# Nanobody mutations against an ADP-ribosyltransferase family protein

The target was a HYD1 signature containing ADP-ribosyltransferase family protein from Gammaproteobacteria.

Target sequence: MRVRHYTNRKGSNGIEESRKIIARDNNRIYVESASKKPLSPVEAEGKYQLKPGKSKDYVEFDVSESKTELVENPRYHTDELTIKGDFELDDDCNLKVTRRR

Starting nanobody, numbered sequentially along the chain: QVQLQESGGGLVQAGGSLRLSCTYSGQTSSIFRLGWFRQAPGKERETVATIVEYNGRTQYADAVKGRFTISRDNAKDTVYLEMNSLKPEDTAVYYCASIRVDADGDESYNWGQGTQVTVSS

Structure prediction before any mutation:
Amino acid sequence: MRVRHYTNRKGSNGIEESRKIIARDNNRIYVESASKKPLSPVEAEGKYQLKPGKSKDYVEFDVSESKTELVENPRYHTDELTIKGDFELDDDCNLKVTRRR
Amino acid sequence: QVQLQESGGGLVQAGGSLRLSCTYSGQTSSIFRLGWFRQAPGKERETVATIVEYNGRTQYADAVKGRFTISRDNAKDTVYLEMNSLKPEDTAVYYCASIRVDADGDESYNWGQGTQVTVSS
Repeated sequence: MRVRHYTNRKGSNGIEESRKIIARDNNRIYVESASKKPLSPVEAEGKYQLKPGKSKDYVEFDVSESKTELVENPRYHTDELTIKGDFELDDDCNLKVTRRR
Repeated sequence: QVQLQESGGGLVQAGGSLRLSCTYSGQTSSIFRLGWFRQAPGKERETVATIVEYNGRTQYADAVKGRFTISRDNAKDTVYLEMNSLKPEDTAVYYCASIRVDADGDESYNWGQGTQVTVSS
């Protein structure tokens, strides 16, 4: 399945240069389906409770559905699509990095 | 966590050469960059040289370009700093560090304990 992760410039540069996505302290990478249009930075920050500037860029890549997990956010009563742990990007992942002004 | 240990510091005359070594262990798969940093008494710690783990791309402070070379040996989990044409102003404690950058762009550093380099005139 094709997914999207919102990040800042340090995150998008780190992913591109390392070919790895390093999980947050909770050992998860938060994604959405890339079948929908990308959210604006303001929309992504609101939807995913991100600090300002943490959604300027995004990365899109292919991942096996077996590596994804829906995790309930009990505070907001939403299901969030995640990858557990760090994710290594190989050439078959079709990584696309989008840097926005 | 990544643990780092520096070695190879010492006293050297101006114009001399020195090679620092840093071995690293632990959660090494999360390393984005390895680097050498230095701190002289009463000054802030400054970047000397870095190397990107994935592709080996290097960066240098202007003050050390052409004199210092960062390299690594992946088989030994070791990063090196070759220091040539040393000057008294290179005198500092030299630190090895690993830099982790997570998916949200949050950076974290793991530091070695440092090794003293003293360049006499």

All structures and effects on binding were computed, and none was measured.

## Y54R

Y54R was expected to enhance affinity and became the parent. In CDR2, tyrosine had rested against the target's Glu17 and Ser18, whereas arginine lay along Ser18 and Arg19. Its long side chain may have fitted this helix end well enough to offset the nearby positive charge of Arg19.

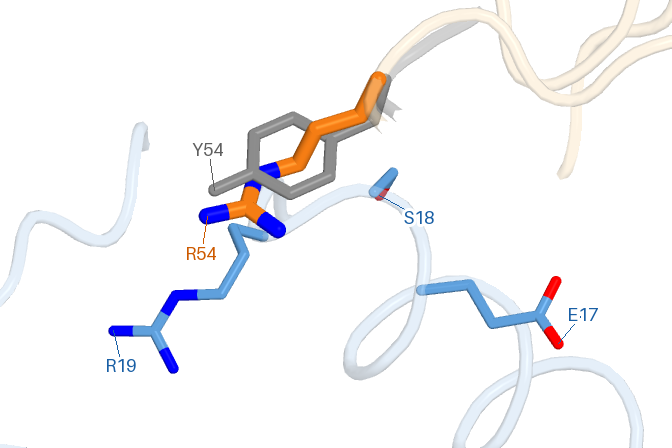
Y54R beside target Glu17, Ser18 and Arg19, with the old side chain gray, the new one orange and target residues blue. These views use one predicted model apiece and draw its polar contacts as dashes; only those that persist from model to model count as bonds in the text.

## R54N/D102V

A large drop in affinity was predicted for R54N/D102V, and the parent stayed. No reliable binding pose emerged. Asparagine shortened the side chain facing target Ser18 and Arg19, while valine removed a CDR3 charge beside target Ile22. Either could have been responsible.

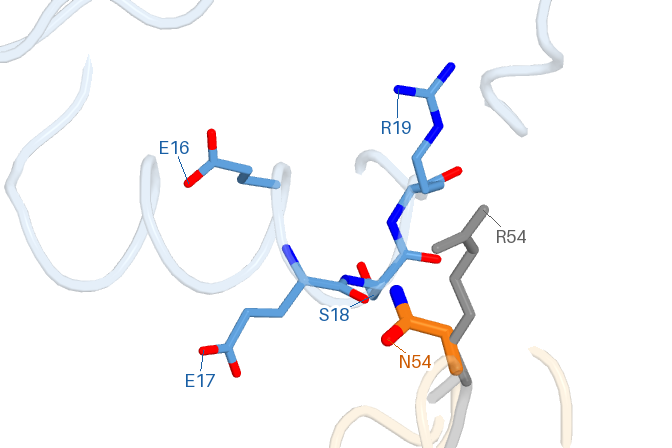
R54N laid onto the parent's pose, near target Glu17, Ser18 and Arg19.

## D104N

D104N was expected to leave affinity about unchanged and was not kept. This CDR3 residue still touched target Arg24 but lost its salt bridge there and its backbone hydrogen bond to target Lys54. The binder's Asp102 and Asp106 paired with Arg24 instead, the latter leaving Lys54, which probably made the charge at 104 dispensable.

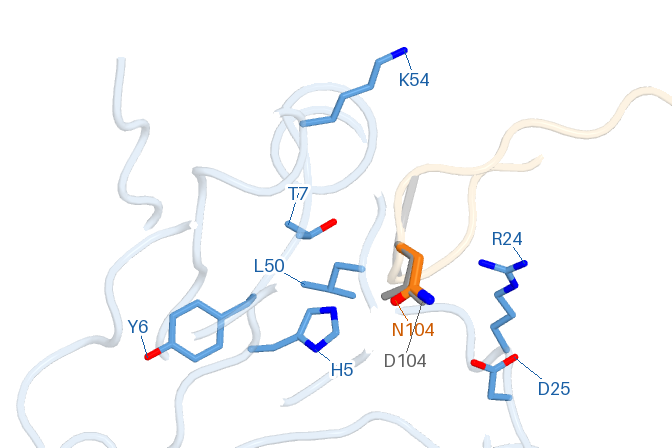
D104N with target His5, Arg24 and Lys54.

## F32N/D104Q

The F32N/D104Q candidate, expected to enhance affinity, became the parent. In CDR1, Asn32 traded packing against target Gly14 and Glu17 for hydrogen bonds to Ser18 and the Gly14 backbone. Gln104 kept its backbone bonds to target Asn8 and Lys54, while binder Asp102 took over the Arg24 salt bridge. Neither mutation was tested alone.

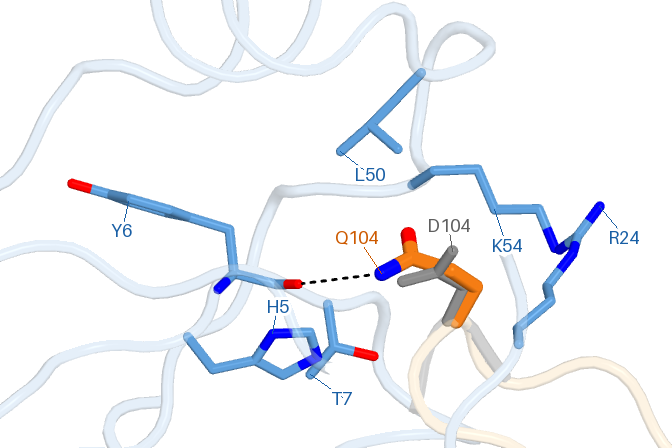
D104Q with target His5, Arg24 and Lys54.

## S29T/Q104N

Predicted affinity held roughly steady with S29T/Q104N, so the parent remained. Thr29 in CDR1 preserved the bond to target Lys20, as suits a contact made through the backbone. Binder residues 104 and 106 both let go of target Lys54, while binder Ala103 regained packing on target His5, perhaps an even exchange.

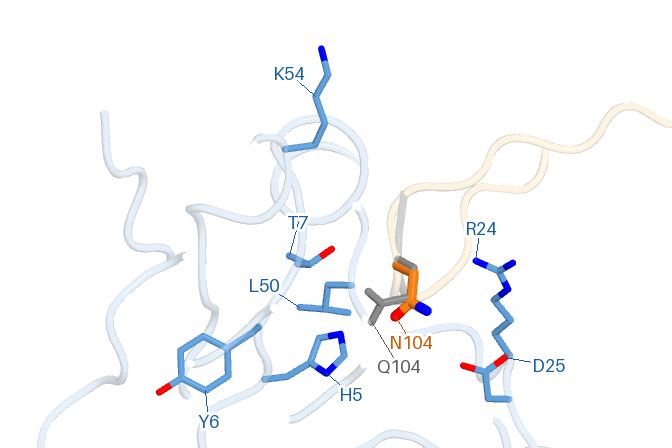
Q104N with target His5, Arg24 and Lys54.

## S30L/D102S/G105S

S30L/D102S/G105S was expected to reduce affinity sharply and was dropped. The model could not place it with confidence. Ser102 gave up the charge that had paired with target Arg24. Ser105 added a side chain where CDR3 skimmed target Thr7, Asn8, Lys10 and Gly11, and Leu30 added bulk near Ile22, so crowding was also possible.

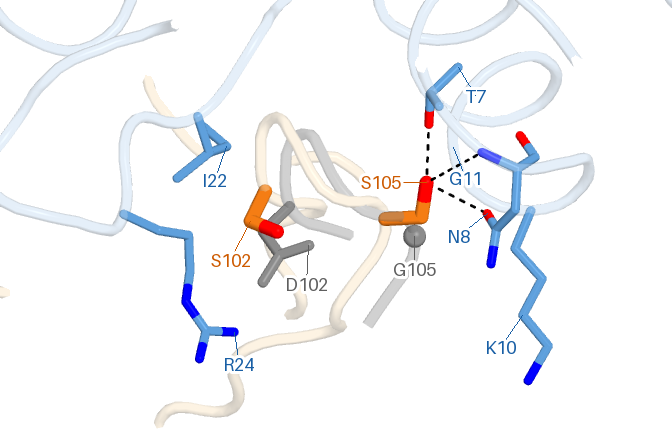
G105S and D102S with target Thr7, Asn8, Ile22 and Arg24.

## R54D/V101E/D106E

For R54D/V101E/D106E, the prediction was much weaker binding, and the candidate was discarded. Its pose was uncertain. Asp54 put a negative charge near target Glu17, whose backbone arginine had bonded in this parent. Glu101 replaced a nonpolar CDR3 contact with target Gly14, and Glu106 lengthened the partner of target Arg24 and Lys54. Repulsion or burial of a charge may have contributed.

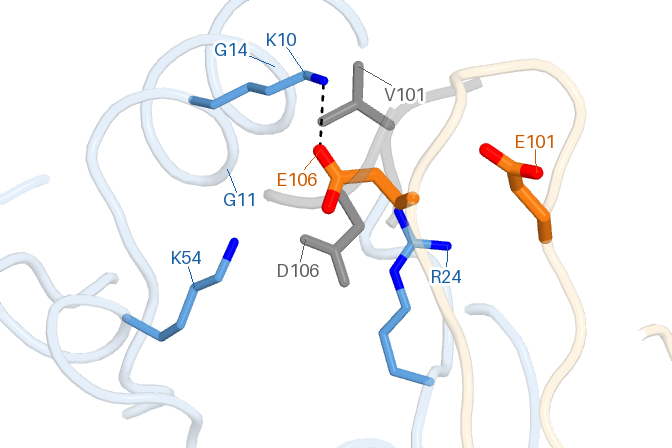
D106E and V101E with target Gly14, Arg24 and Lys54.

## I99L/Q104N/S108T

I99L/Q104N/S108T was expected to enhance affinity and was carried forward. CDR3 positions 99 and 108 had no lasting target contact before or after, and Asn104 repeated the exchange seen with S29T/Q104N. Binder Ser30 newly engaged target Ile22 and Asp86, while Asn32 lost its bond to Gly14. An indirect effect on loop shape was plausible, but the contacts did not settle the cause.

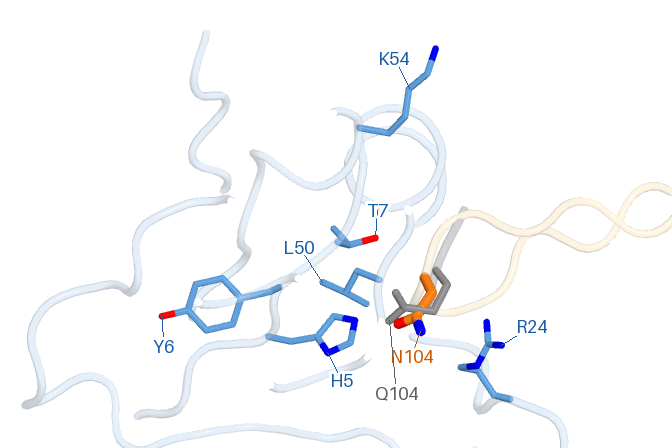
Q104N with target His5, Arg24 and Lys54.

## N32F/E53V

With N32F/E53V, affinity was expected to fall steeply, and the parent was retained. Phe32 swapped a hydrogen bond to target Ser18 for packing on Glu17. Val53 removed a CDR2 acid that had grazed target Lys20, possibly losing a weak attraction. Binder Ser30 also released Asp86 and Val52 left Glu17, losses that a new salt bridge from binder Arg57 to Glu17 apparently did not offset.

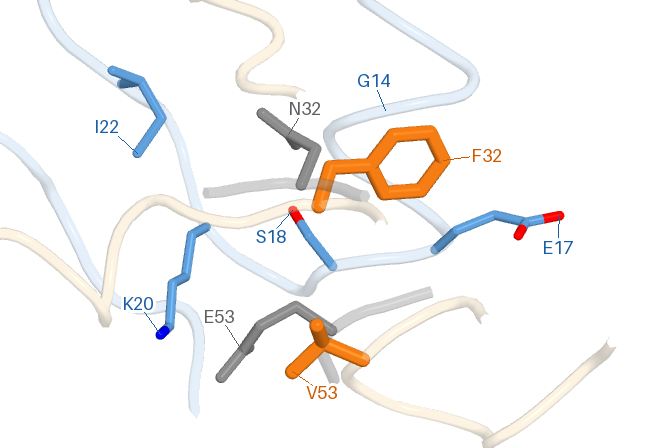
N32F and E53V with target Glu17, Ser18 and Lys20.

## R54N/G105D/D106W

R54N/G105D/D106W was rejected, with a large predicted reduction in affinity. No dependable complex was obtained. Trp106 could not supply the salt bridges that aspartate had made with target Arg24 and Lys51. The candidate also shortened residue 54 and replaced the closely approaching Gly105, leaving three possible causes.

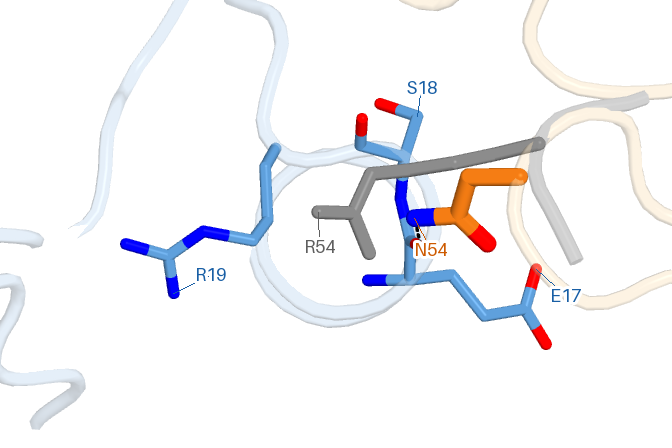
R54N with target Glu17, Ser18 and Arg19.

## N32F/N104K/G105Q

N32F/N104K/G105Q was likewise expected to reduce affinity greatly and was set aside. Its binding mode was unresolved. Lys104 brought a positive charge to a position touching target Arg24, Gln105 may have crowded the surface around Asn8, and Phe32 could not hydrogen-bond to Ser18.

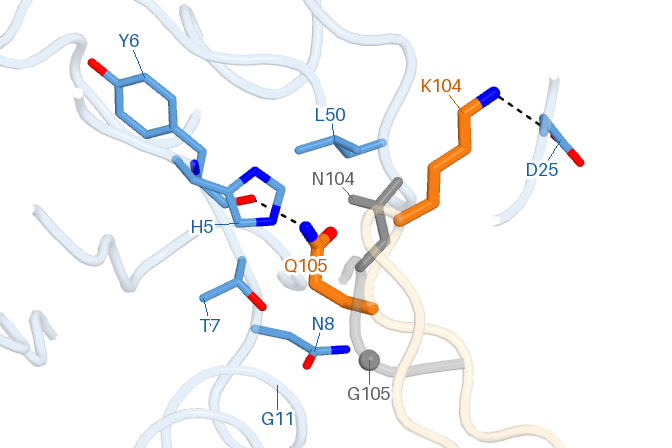
G105Q and N104K with target His5, Thr7, Asn8 and Gly11.

## S30F/N32H/G105D

Far lower affinity was predicted for S30F/N32H/G105D, leaving the parent in place. The pose was again unreliable. Phe30 lacked the hydroxyl available for bonding to target Asp86, and His32 altered the partner of Ser18. Every candidate replacing Gly105 had now fared badly, suggesting a need for its small size or flexibility, though it was never mutated alone.

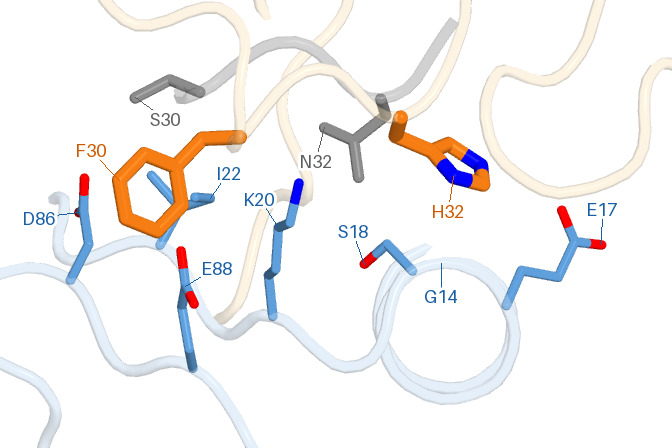
S30F and N32H with target Ser18, Ile22 and Asp86.

## V52F/N104W/E107D

V52F/N104W/E107D was expected to reduce affinity and was not adopted. Trp104 spread across target His5, Arg24, Tyr30, Tyr48 and Leu50 and hydrogen-bonded to Asp25, but binder Ala103 lost its packing on His5. Phe52 in CDR2 still touched Glu17, and Asp107 in CDR3 kept the Lys10 salt bridge without glutamate's packing. The broader tryptophan contact may not have repaid those losses.

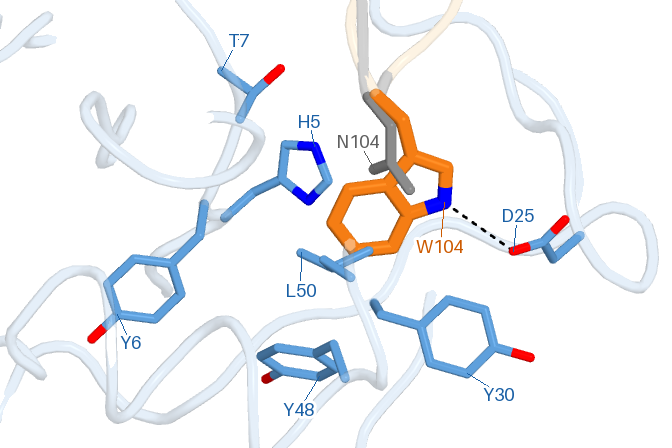
N104W with target His5, Asp25, Tyr30, Tyr48 and Leu50.

## V52G/R54Y

A steep loss of affinity was expected from V52G/R54Y, so the parent stood. Gly52 had no side chain to pack on target Glu17, and binder Ser30 slipped off Ile22. Tyr54 covered Glu17, Ser18 and Arg19, but tyrosine had already trailed arginine here, so both mutations probably contributed.

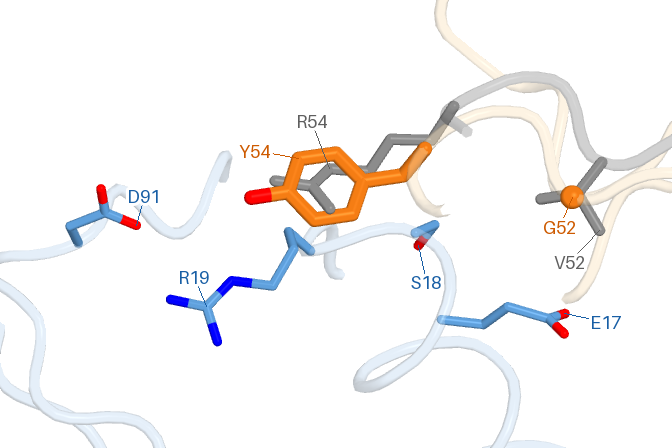
R54Y and V52G with target Glu17, Ser18 and Arg19.

## N32F/R33K/N55T

N32F/R33K/N55T was expected to enhance affinity and became the parent. Phe32 gave up the Ser18 bond and packed on target Gly14 and Glu17. Lys33 in CDR1 dropped arginine's salt bridge to Glu17, but binder Arg57 formed one, and Arg54 bonded to that residue's backbone. Thr55 in CDR2, like asparagine, only brushed Glu17. The earlier setbacks with Phe32 therefore seemed to depend on its accompanying mutations.

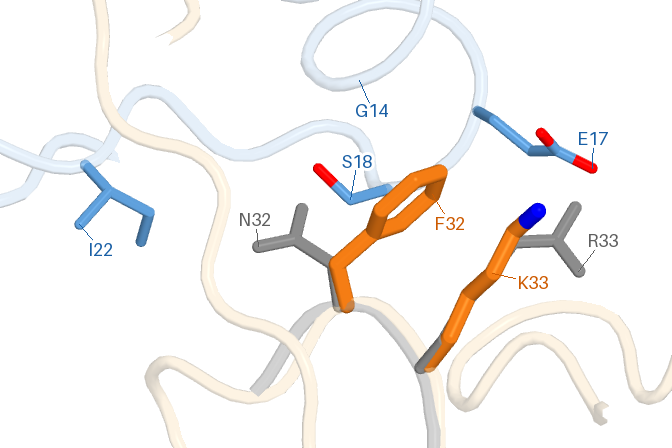
N32F and R33K with target Gly14, Glu17 and Ser18.

## R54K

R54K was expected to reduce affinity and was not kept. Lysine preserved the positive charge and the packing on target Ser18 and Arg19 but lost the hydrogen bond to the Glu17 backbone. This suggested that arginine's guanidinium group offered more than charge alone.

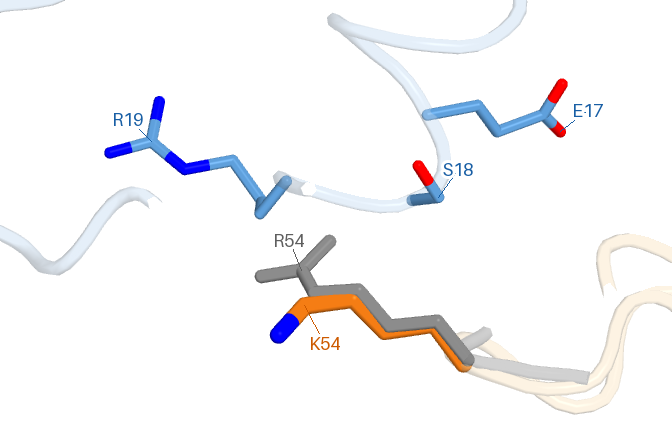
R54K with target Glu17, Ser18 and Arg19.

## The final design

The best design came from the N32F/R33K/N55T candidate and differed from the start by R33K/Y54R/N55T/I99L/D104N/S108T. It was expected to bind far more strongly than the starting nanobody, with moderate confidence in the modelled interface.

Final sequence: QVQLQESGGGLVQAGGSLRLSCTYSGQTSSIFKLGWFRQAPGKERETVATIVERTGRTQYADAVKGRFTISRDNAKDTVYLEMNSLKPEDTAVYYCASLRVDANGDETYNWGQGTQVTVSS

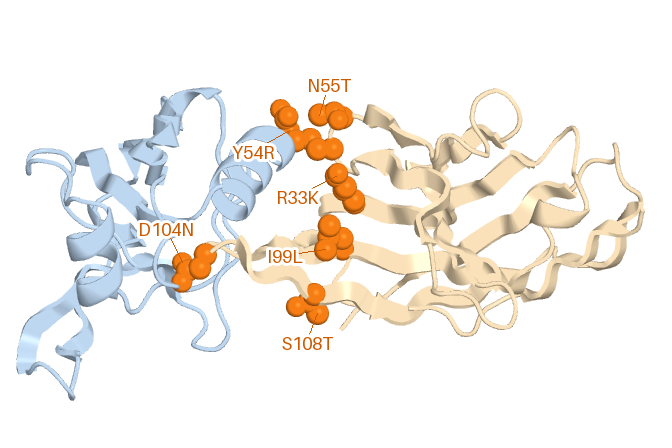
The final complex, with the target pale blue, the binder pale orange and side chains differing from the start as orange spheres.

## What the predictions favored

Around the target's Gly14 to Arg19, the predictions favored arginine at binder position 54 over tyrosine or lysine, the clearest single-residue preference. Val52 and Arg57 flanked target Glu17, and both phenylalanine and asparagine at 32 appeared in improved candidates. Nearby, a small Ser30 lay against target Ile22.

CDR3 held on through backbone bonds from Ala103 to target His5, Thr7 and Ile22, with Arg100 contacting Ile22 and Ala23. Its acidic side chains matched a basic surface: Asp102 and Asp106 met Arg24, Asp106 also met Lys51, and Glu107 met Lys10. Position 104 accepted aspartate, asparagine or glutamine.

The predictions disfavored candidates that replaced Gly105, removed the charge at 102 or 106, enlarged Ser30, changed Val52 or Glu53, or put lysine or tryptophan at 104. These cautions all came from combined mutations, so each remained an inference.